Student: The target is cytochrome c from Chitinophagia: MQKAPFKLLSLFLTAFLFCSIQSNAQNMQKGKKIYETRCLACHQADGGGVPNMNAPLDGASNVVGNDIARLVRVIRNGYNERVALDGFYYSNAMTASPDLKDNELADLLTYIRNSWSNKASAINVAQVQAAKKKK
The starting minibinder is: GKITAKEIEKAKQILKENYAEYIKNIKDEELKKILKKQEKRYLKTLDEVTDSEVAKQILEAYEEFIKELIKEIQ

The two are predicted to dock like this:
């Protein structure tokens, strides 16, 4: 009767699940801290932005979509132009954050894409690095 | 640095006082509803703050919003 292999496999699966859960929670907390310092004053706690001034992040097609390179460029470079998003216009400039490290940007994007009503893929460092090569 | 609960309440009081000052000369009821909704959102945003410089940034953002809104009315 060989029950030890089954119990070892069960413990391994349980430990792997706990590690994955802790890693995701840590990324969200790191992203939330960066959001507070870089984004909160304009995009607010609900991610709703400010009517006519700052674009929303909650439910925004350009946030939950697949164009990660655009998200990386917008955050690093900012913009000064009036922008159109989902049928509305927003006139305020967005300040550049070129000093965010690749891991910090990955954590920030993961937070934004999974906060409020957003349910999109987490972003890892490799995706941020790949976005820097795309014009 | 790290913000205290007392500093958060002071920042909220400043925001409420600014709201009260701006709204007292506004007669348009739909505009009053917009301003009240935004005041509530900024108050909730202050509840997310852990750093005193961020609280200052939020108060400055609220004043900018109000100034731009009042400019559009005139």
């Amino acid at each position: 009767m060989q029950k030890a292999p089954f119990k070892l496999l069960s413990l391994f699966l349980t430990a792997f699940l706990f590690c994955s859960i802790q890693s995701n929670a840590q990324n969200m907390q790191k992203g939330k801290k960066i959001y507070e310092t870089r984004c909160l004053a304009c995009h607010q706690a609900d991610g709703g932005g400010v009517p006519n001034m700052n674009a929303p992040l909650d439910g925004a097609s350009n946030v939950v979509g697949n164009d990660i390179a655009r998200l990386v460029r917008v955050i690093r470079n900012g913009y000064n132009e009036r922008v159109a998003l989902d049928g509305f216009y927003y006139s305020n400039a967005m300040t550049a954050s070129p000093d965010l490290k690749d891991n910090e940007l990955a954590d920030l994007l993961t937070y934004i894409r999974n906060s409020w009503s957003n349910k999109a893929s987490a972003i890892n460092v490799a995706q941020v690095q790949a976005a820097k090569k795309k014009k | 640095g790290k913000i205290t609960a007392k500093e958060i309440e002071k920042a909220k009081q400043i925001l409420k006082e600014n709201y009260a000052e701006y709204i007292k000369n506004i007669k348009d009821e739909e505009l009053k509803k917009i301003l009240k909704k935004q005041e509530k959102r900024y108050l909730k945003t202050l509840d997310e703050v852990t750093d005193s410089e961020v609280a200052k940034q939020i108060l400055e953002a609220y004043e900018e919003f109000i100034k731009e809104l009042i400019k559009e009315i005139q």

Tutor: All structures and outcomes here are computed rather than measured, with each change judged from a predicted interface.

Student: The first trial is R41T/E48W/V54Y. What do the original residues touch?

Tutor: Binder Arg41, in helix 2, forms a salt bridge with target Asp46, hydrogen-bonds to the Gly49 backbone and rests against Gln44 and Gly48. Binder Glu48 pairs with target Lys32, and binder Val54, in helix 3, meets target Glu36. The change is computed to be strongly unfavorable, leaving no reliable pose. Threonine lacks arginine's reach and charge, though the added aromatics could also contribute.

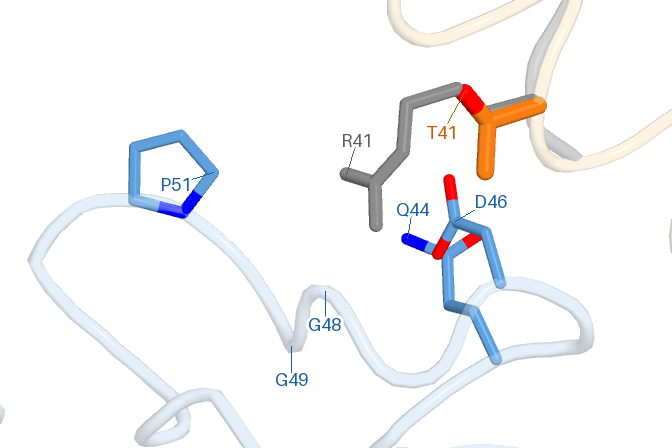
R41T overlaid on the earlier pose near target Asp46 and Gly49, with the old side chain gray, the new orange and target residues blue. Only one of the repeated predictions is pictured each time, with dashes for its possible hydrogen bonds; the description keeps to bonds found in a majority of the models.

Student: What about R41G/K44Q/Q57E?

Tutor: Binder Lys44 only grazes target Ala45, and binder Gln57 grazes target Thr37 and Ala41. This too is computed to be very unfavorable, with no dependable placement. Losing the arginine seems the likeliest cause.

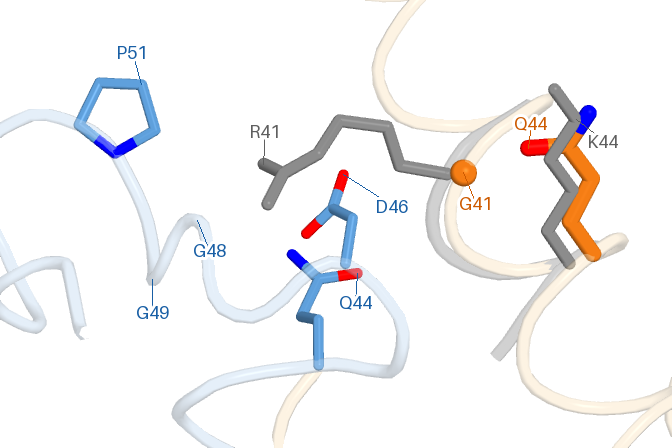
R41G/K44Q overlaid on the earlier pose near target Gln44 and Asp46.

Student: And I8L/E48A/E64Q?

Tutor: Binder Ile8 makes no steady contact, Glu48 holds the salt bridge to target Lys32, and Glu64 lies against target Met53. The computed effect is neutral. Ala48 meets target Leu40, while Gln64 only brushes Met53 and Asn92. That salt bridge appears dispensable.

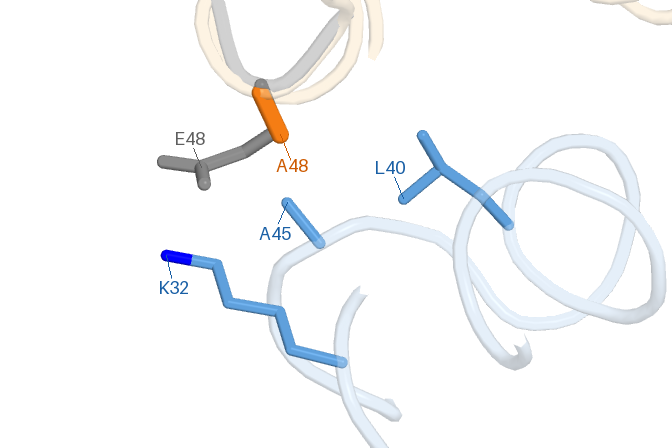
E48A beside target Lys32, Leu40 and Ala45.

Student: Next comes E17D/E48A/T50K.

Tutor: Binder Glu17 has no steady partner, while loop residue Thr50 hydrogen-bonds to target Lys33 and Glu36. The prediction hardly moves. Lys50 just grazes Glu36, which also loses its contacts with binder Asp51 and Val54, so this polar edge probably contributes little.

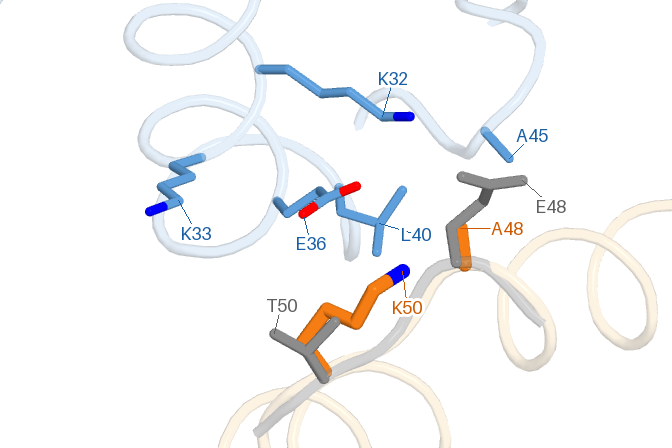
E48A/T50K near target Lys32, Lys33, Glu36 and Leu40.

Student: How does R41H/E48D/E68T fare?

Tutor: Besides the binder's two salt bridges, it alters Glu68, which leans on target Met53. It is computed to be highly unfavorable, and the pose becomes uncertain. Histidine, shorter and mostly uncharged, probably cannot stand in for arginine.

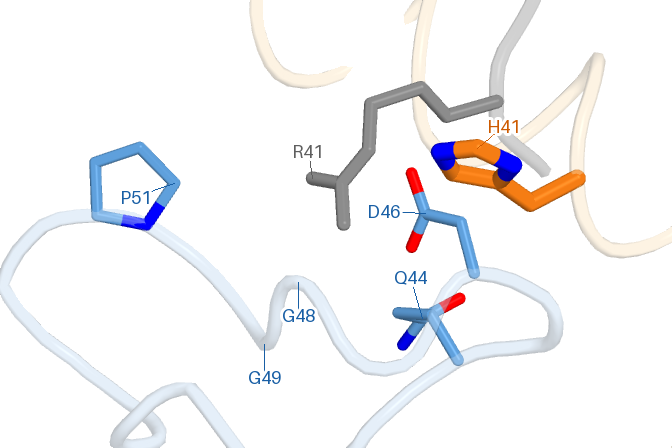
R41H near target Asp46, Gly48 and Gly49.

Student: And R41F/E64N/F65Y?

Tutor: Binder Glu64 touches target Met53, and Phe65 covers both Val50 and Met53 there. The computed result is sharply unfavorable, without a trustworthy pose. Phenylalanine cannot supply Arg41's polar bonds, and the other substitutions cannot be judged separately.

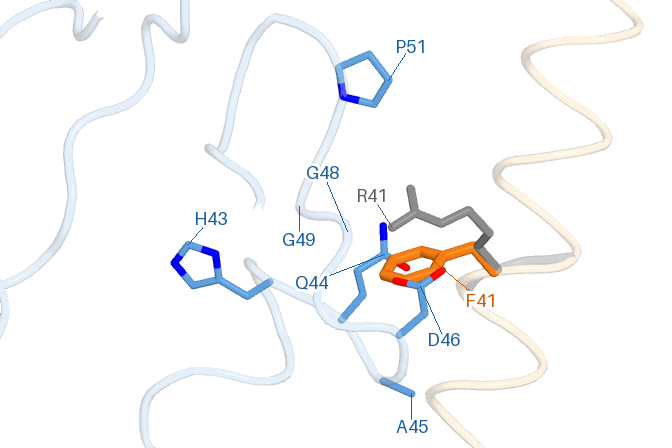
R41F overlaid on the earlier pose near target Gln44, Asp46 and Gly49.

Student: What happens with T50F/I58R/F65L?

Tutor: Along with Thr50 and Phe65, the binder changes Ile58, which sits against target Leu40 and Ala41. The set is computed to be strongly unfavorable, with no convincing complex. A charge on that nonpolar patch may be costly, as may losing the ring at 65.

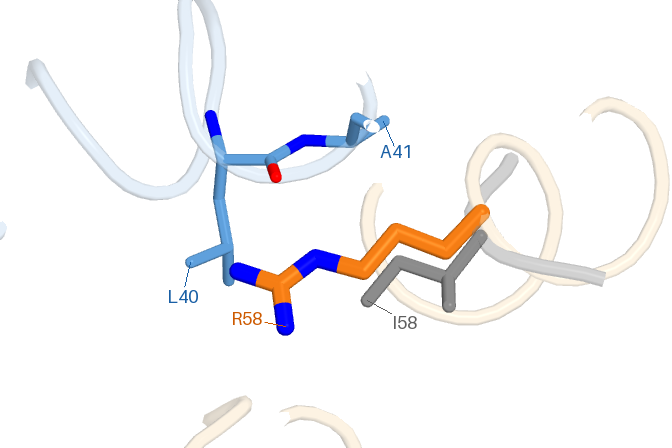
I58R overlaid on the earlier pose beside target Leu40 and Ala41.

Student: And K16R/Y42F/T50K?

Tutor: Binder Lys16 lacks a steady contact, and Tyr42 rests on target Gln44. No real change is predicted. Phe42 keeps that contact, suggesting the hydroxyl is unnecessary, and Lys50 lies against target Glu36.

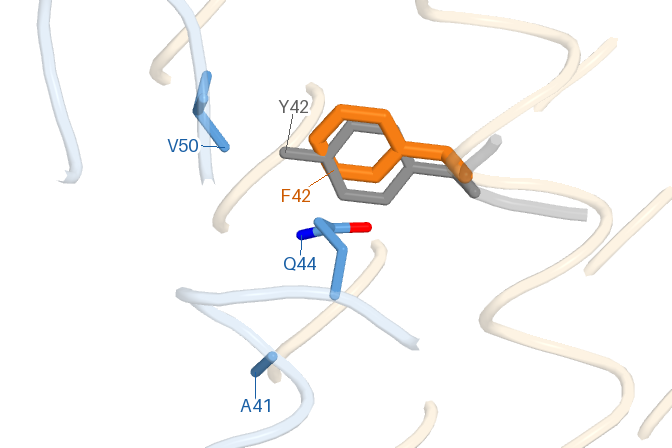
Y42F near target Ala41, Gln44 and Val50.

Student: What about Y42F/I58V/F65W?

Tutor: These binder positions face target Gln44, Leu40/Ala41 and Val50/Met53, respectively. Together the substitutions are computed to be favorable, and this becomes the best design so far. Trp65 spreads over target Val50, Pro51 and Met53, Phe42 also reaches Val50, and Val58 retains only Ala41. Broader nonpolar coverage may explain the gain, though no substitution is isolated.

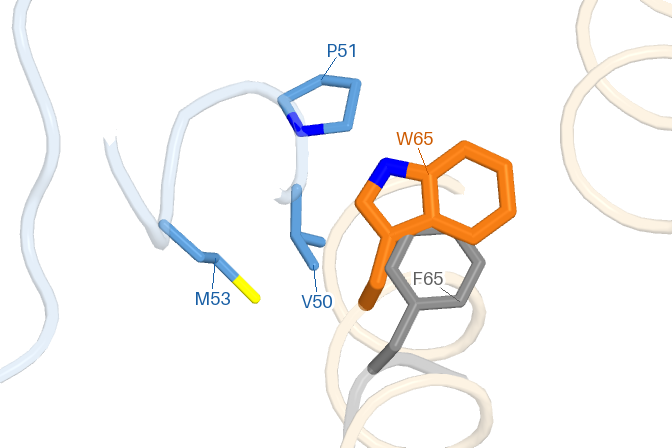
F65W beside target Val50, Pro51 and Met53.

Student: From that design, what does R41G/V54A/E72D do?

Tutor: Binder Arg41 still engages target Asp46, Val54 now touches target Thr37, and Glu72 has no steady partner. The computed effect is heavily unfavorable. The pose shifts, Gly41 scarcely reaches target Gln44 and Asp46, and Ala54 loses contact, consistent with arginine holding the binder in register.

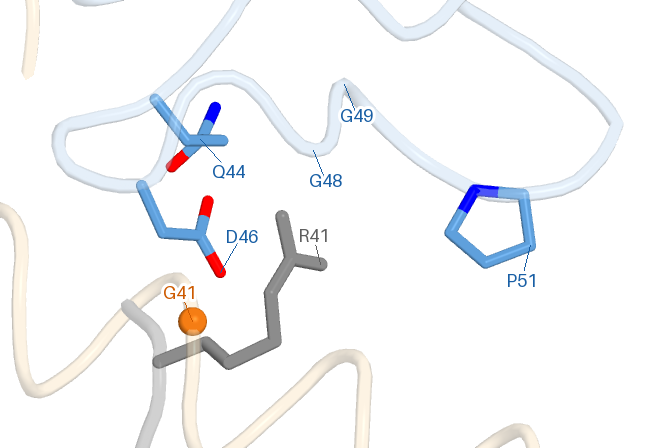
R41G near target Gln44, Asp46 and Gly49.

Student: And R41H/K44D/E48K?

Tutor: Alongside Arg41, binder Lys44 skims target Ala45, and Glu48 touches target Leu40 and Ala45, close to the like-charged Glu36. This is computed to be very unfavorable, and no pose is secure. Arginine's loss is again suspect, now with two charge reversals.

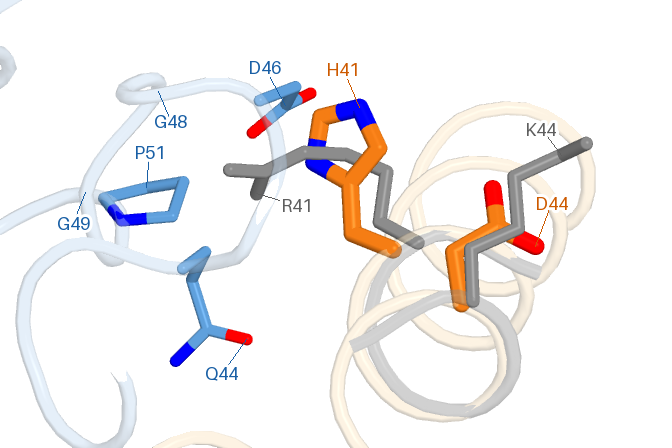
R41H/K44D near target Gln44 and Asp46.

Student: Next is T50K/A61M/E68R.

Tutor: Binder Thr50 and Ala61 only brush target Glu36 and Ala41, respectively, while Glu68 rests on target Met53. The combination is computed to be favorable and is carried forward as the best design so far. Met61 reaches target Cys42 and Val50, Arg68 keeps Met53 and adds hydrogen bonds to Ser91 and Asn92, and Lys50 meets Glu36. Since T50K appeared in neutral trials, the longer side chains at 61 and 68 are the likelier contributors.

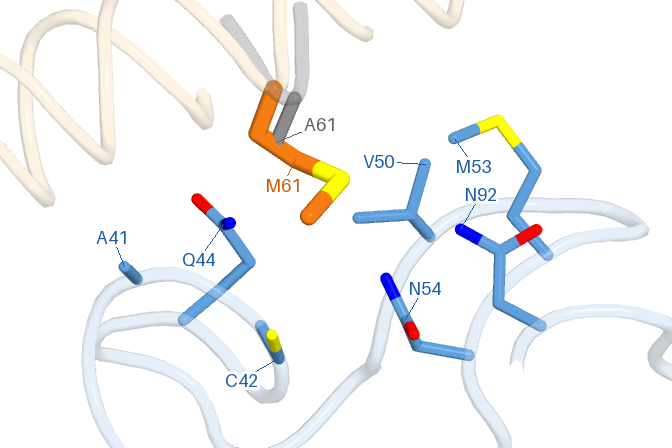
A61M near target Cys42, Val50 and Met53.

Student: How about R41A/V49R/K50A?

Tutor: Binder Arg41 retains its bonds, Val49 grazes target Leu40, and Lys50 touches target Glu36. The prediction is strongly unfavorable, with the binder's position unresolved. Alanine can bond to neither target Asp46 nor Gly49 through its side chain, which may be explanation enough.

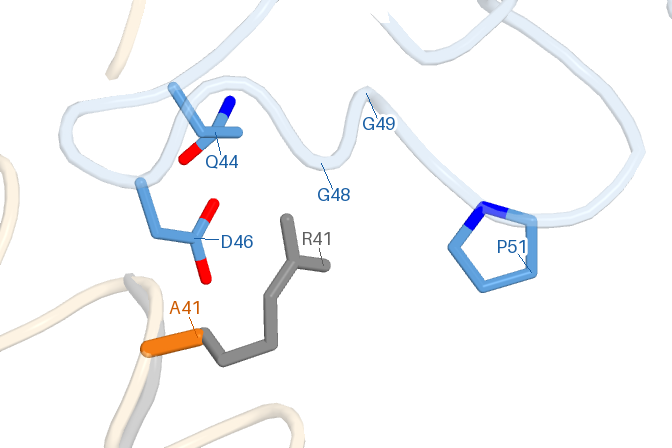
R41A overlaid on the earlier pose near target Asp46 and Gly49.

Student: And R41Y/T45S/W65V?

Tutor: Besides Arg41, this changes binder Thr45, which touches target Leu40 and hydrogen-bonds to Gln44 and the Ala45 backbone, and Trp65, which covers target Val50 and Met53. It is computed to be severely unfavorable, yielding no reliable pose. All these positions are well engaged, so any could be responsible.

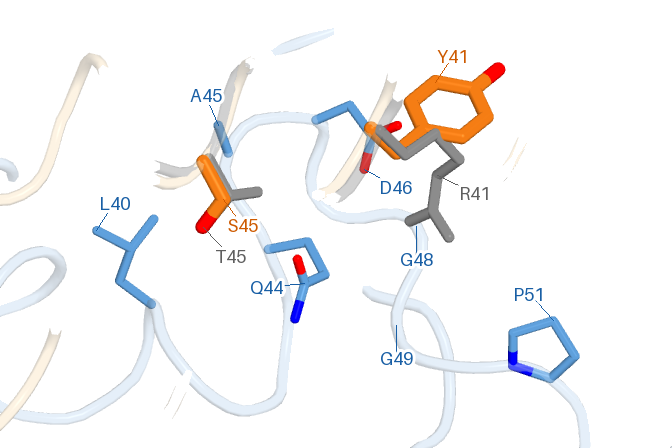
R41Y/T45S overlaid on the earlier pose near target Leu40, Gln44 and Asp46.

Student: What does F42I/E48L/R68N do?

Tutor: Binder Phe42 contacts target Gln44 and Val50, Glu48 pairs with target Lys32, and Arg68 bonds to target Ser91 and Asn92. The computed outcome is unfavorable, though less drastically. Leu48 settles against target Leu40 and Ala45, but Ile42 loses steady contact and Asn68 merely skims target Met53. Because alanine was tolerated at 48, those losses probably matter more.

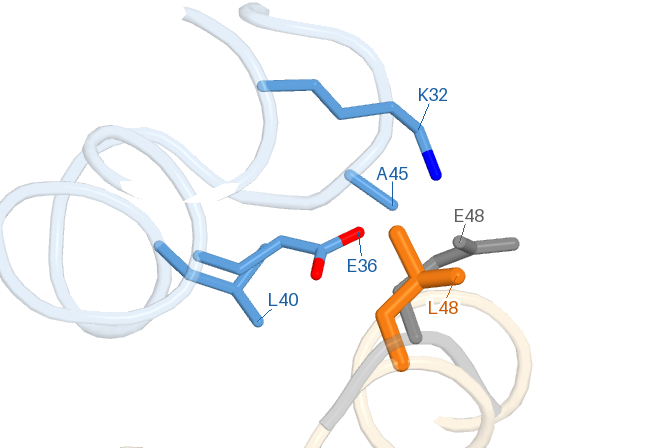
E48L near target Lys32, Leu40 and Ala45.

Student: And F42L/V54S/E64L?

Tutor: Apart from Phe42, binder Val54 lightly touches target Glu36, Thr37 and Leu40, and Glu64 rests on target Met53. This is computed to be markedly unfavorable. Leu42, Ser54 and Leu64 only graze target Gln44, Ala41 and Met53, respectively, and binder Arg68 loses its hydrogen bonds. It again suggests that 42 needs a ring, without isolating that position.

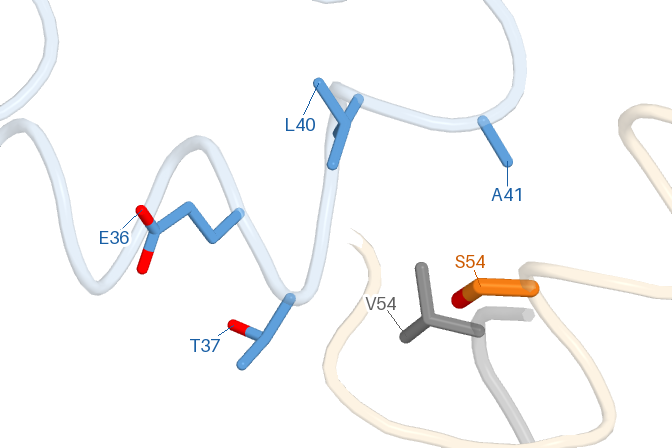
V54S near target Glu36, Thr37, Leu40 and Ala41.

Student: What about R41H/E48R/K50V?

Tutor: These binder residues engage target Asp46, Lys32 and Glu36, respectively. The computed effect is strongly unfavorable, and the pose is unreliable. That fits the other histidine variants, although Arg48 might also repel target Lys32.

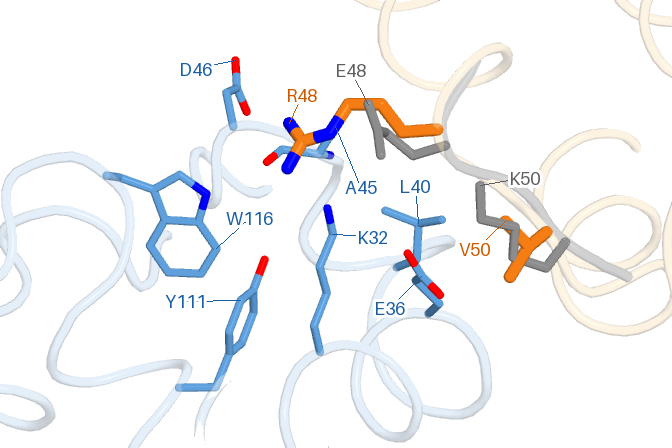
E48R/K50V overlaid on the earlier pose near target Lys32 and Glu36.

Student: Which design comes out best overall?

Tutor: The one carrying Y42F/T50K/I58V/A61M/F65W/E68R, whose interface is confidently predicted: GKITAKEIEKAKQILKENYAEYIKNIKDEELKKILKKQEKRFLKTLDEVKDSEVAKQVLEMYEEWIKRLIKEIQ

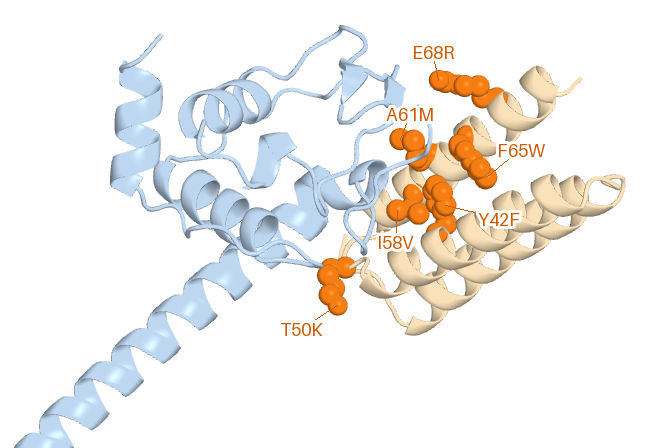
The final complex, with the target pale blue, the binder pale orange and side chains differing from the start as orange spheres.

Student: So what does this target want from a binder?

Tutor: The predictions favor arginine at binder position 41, reaching target Asp46 and the Gly49 backbone. Every variant replacing it fares far worse, though always with other substitutions present. Nearby, the preferred designs keep Thr45 bonded to target Gln44 and Ala45, and an aromatic ring at 42.

They also favor broad nonpolar coverage of target Val50 and Met53, supplied by binder Met61 and Trp65, with Val58 against target Ala41 and a long donor, Arg68, reaching target Ser91 and Asn92. Binder positions 48 and 50 appear more forgiving. The changes to avoid, by these predictions, are replacing Arg41 and, less certainly, putting a charge at 58, removing the rings at 42 or 65, or shortening Arg68.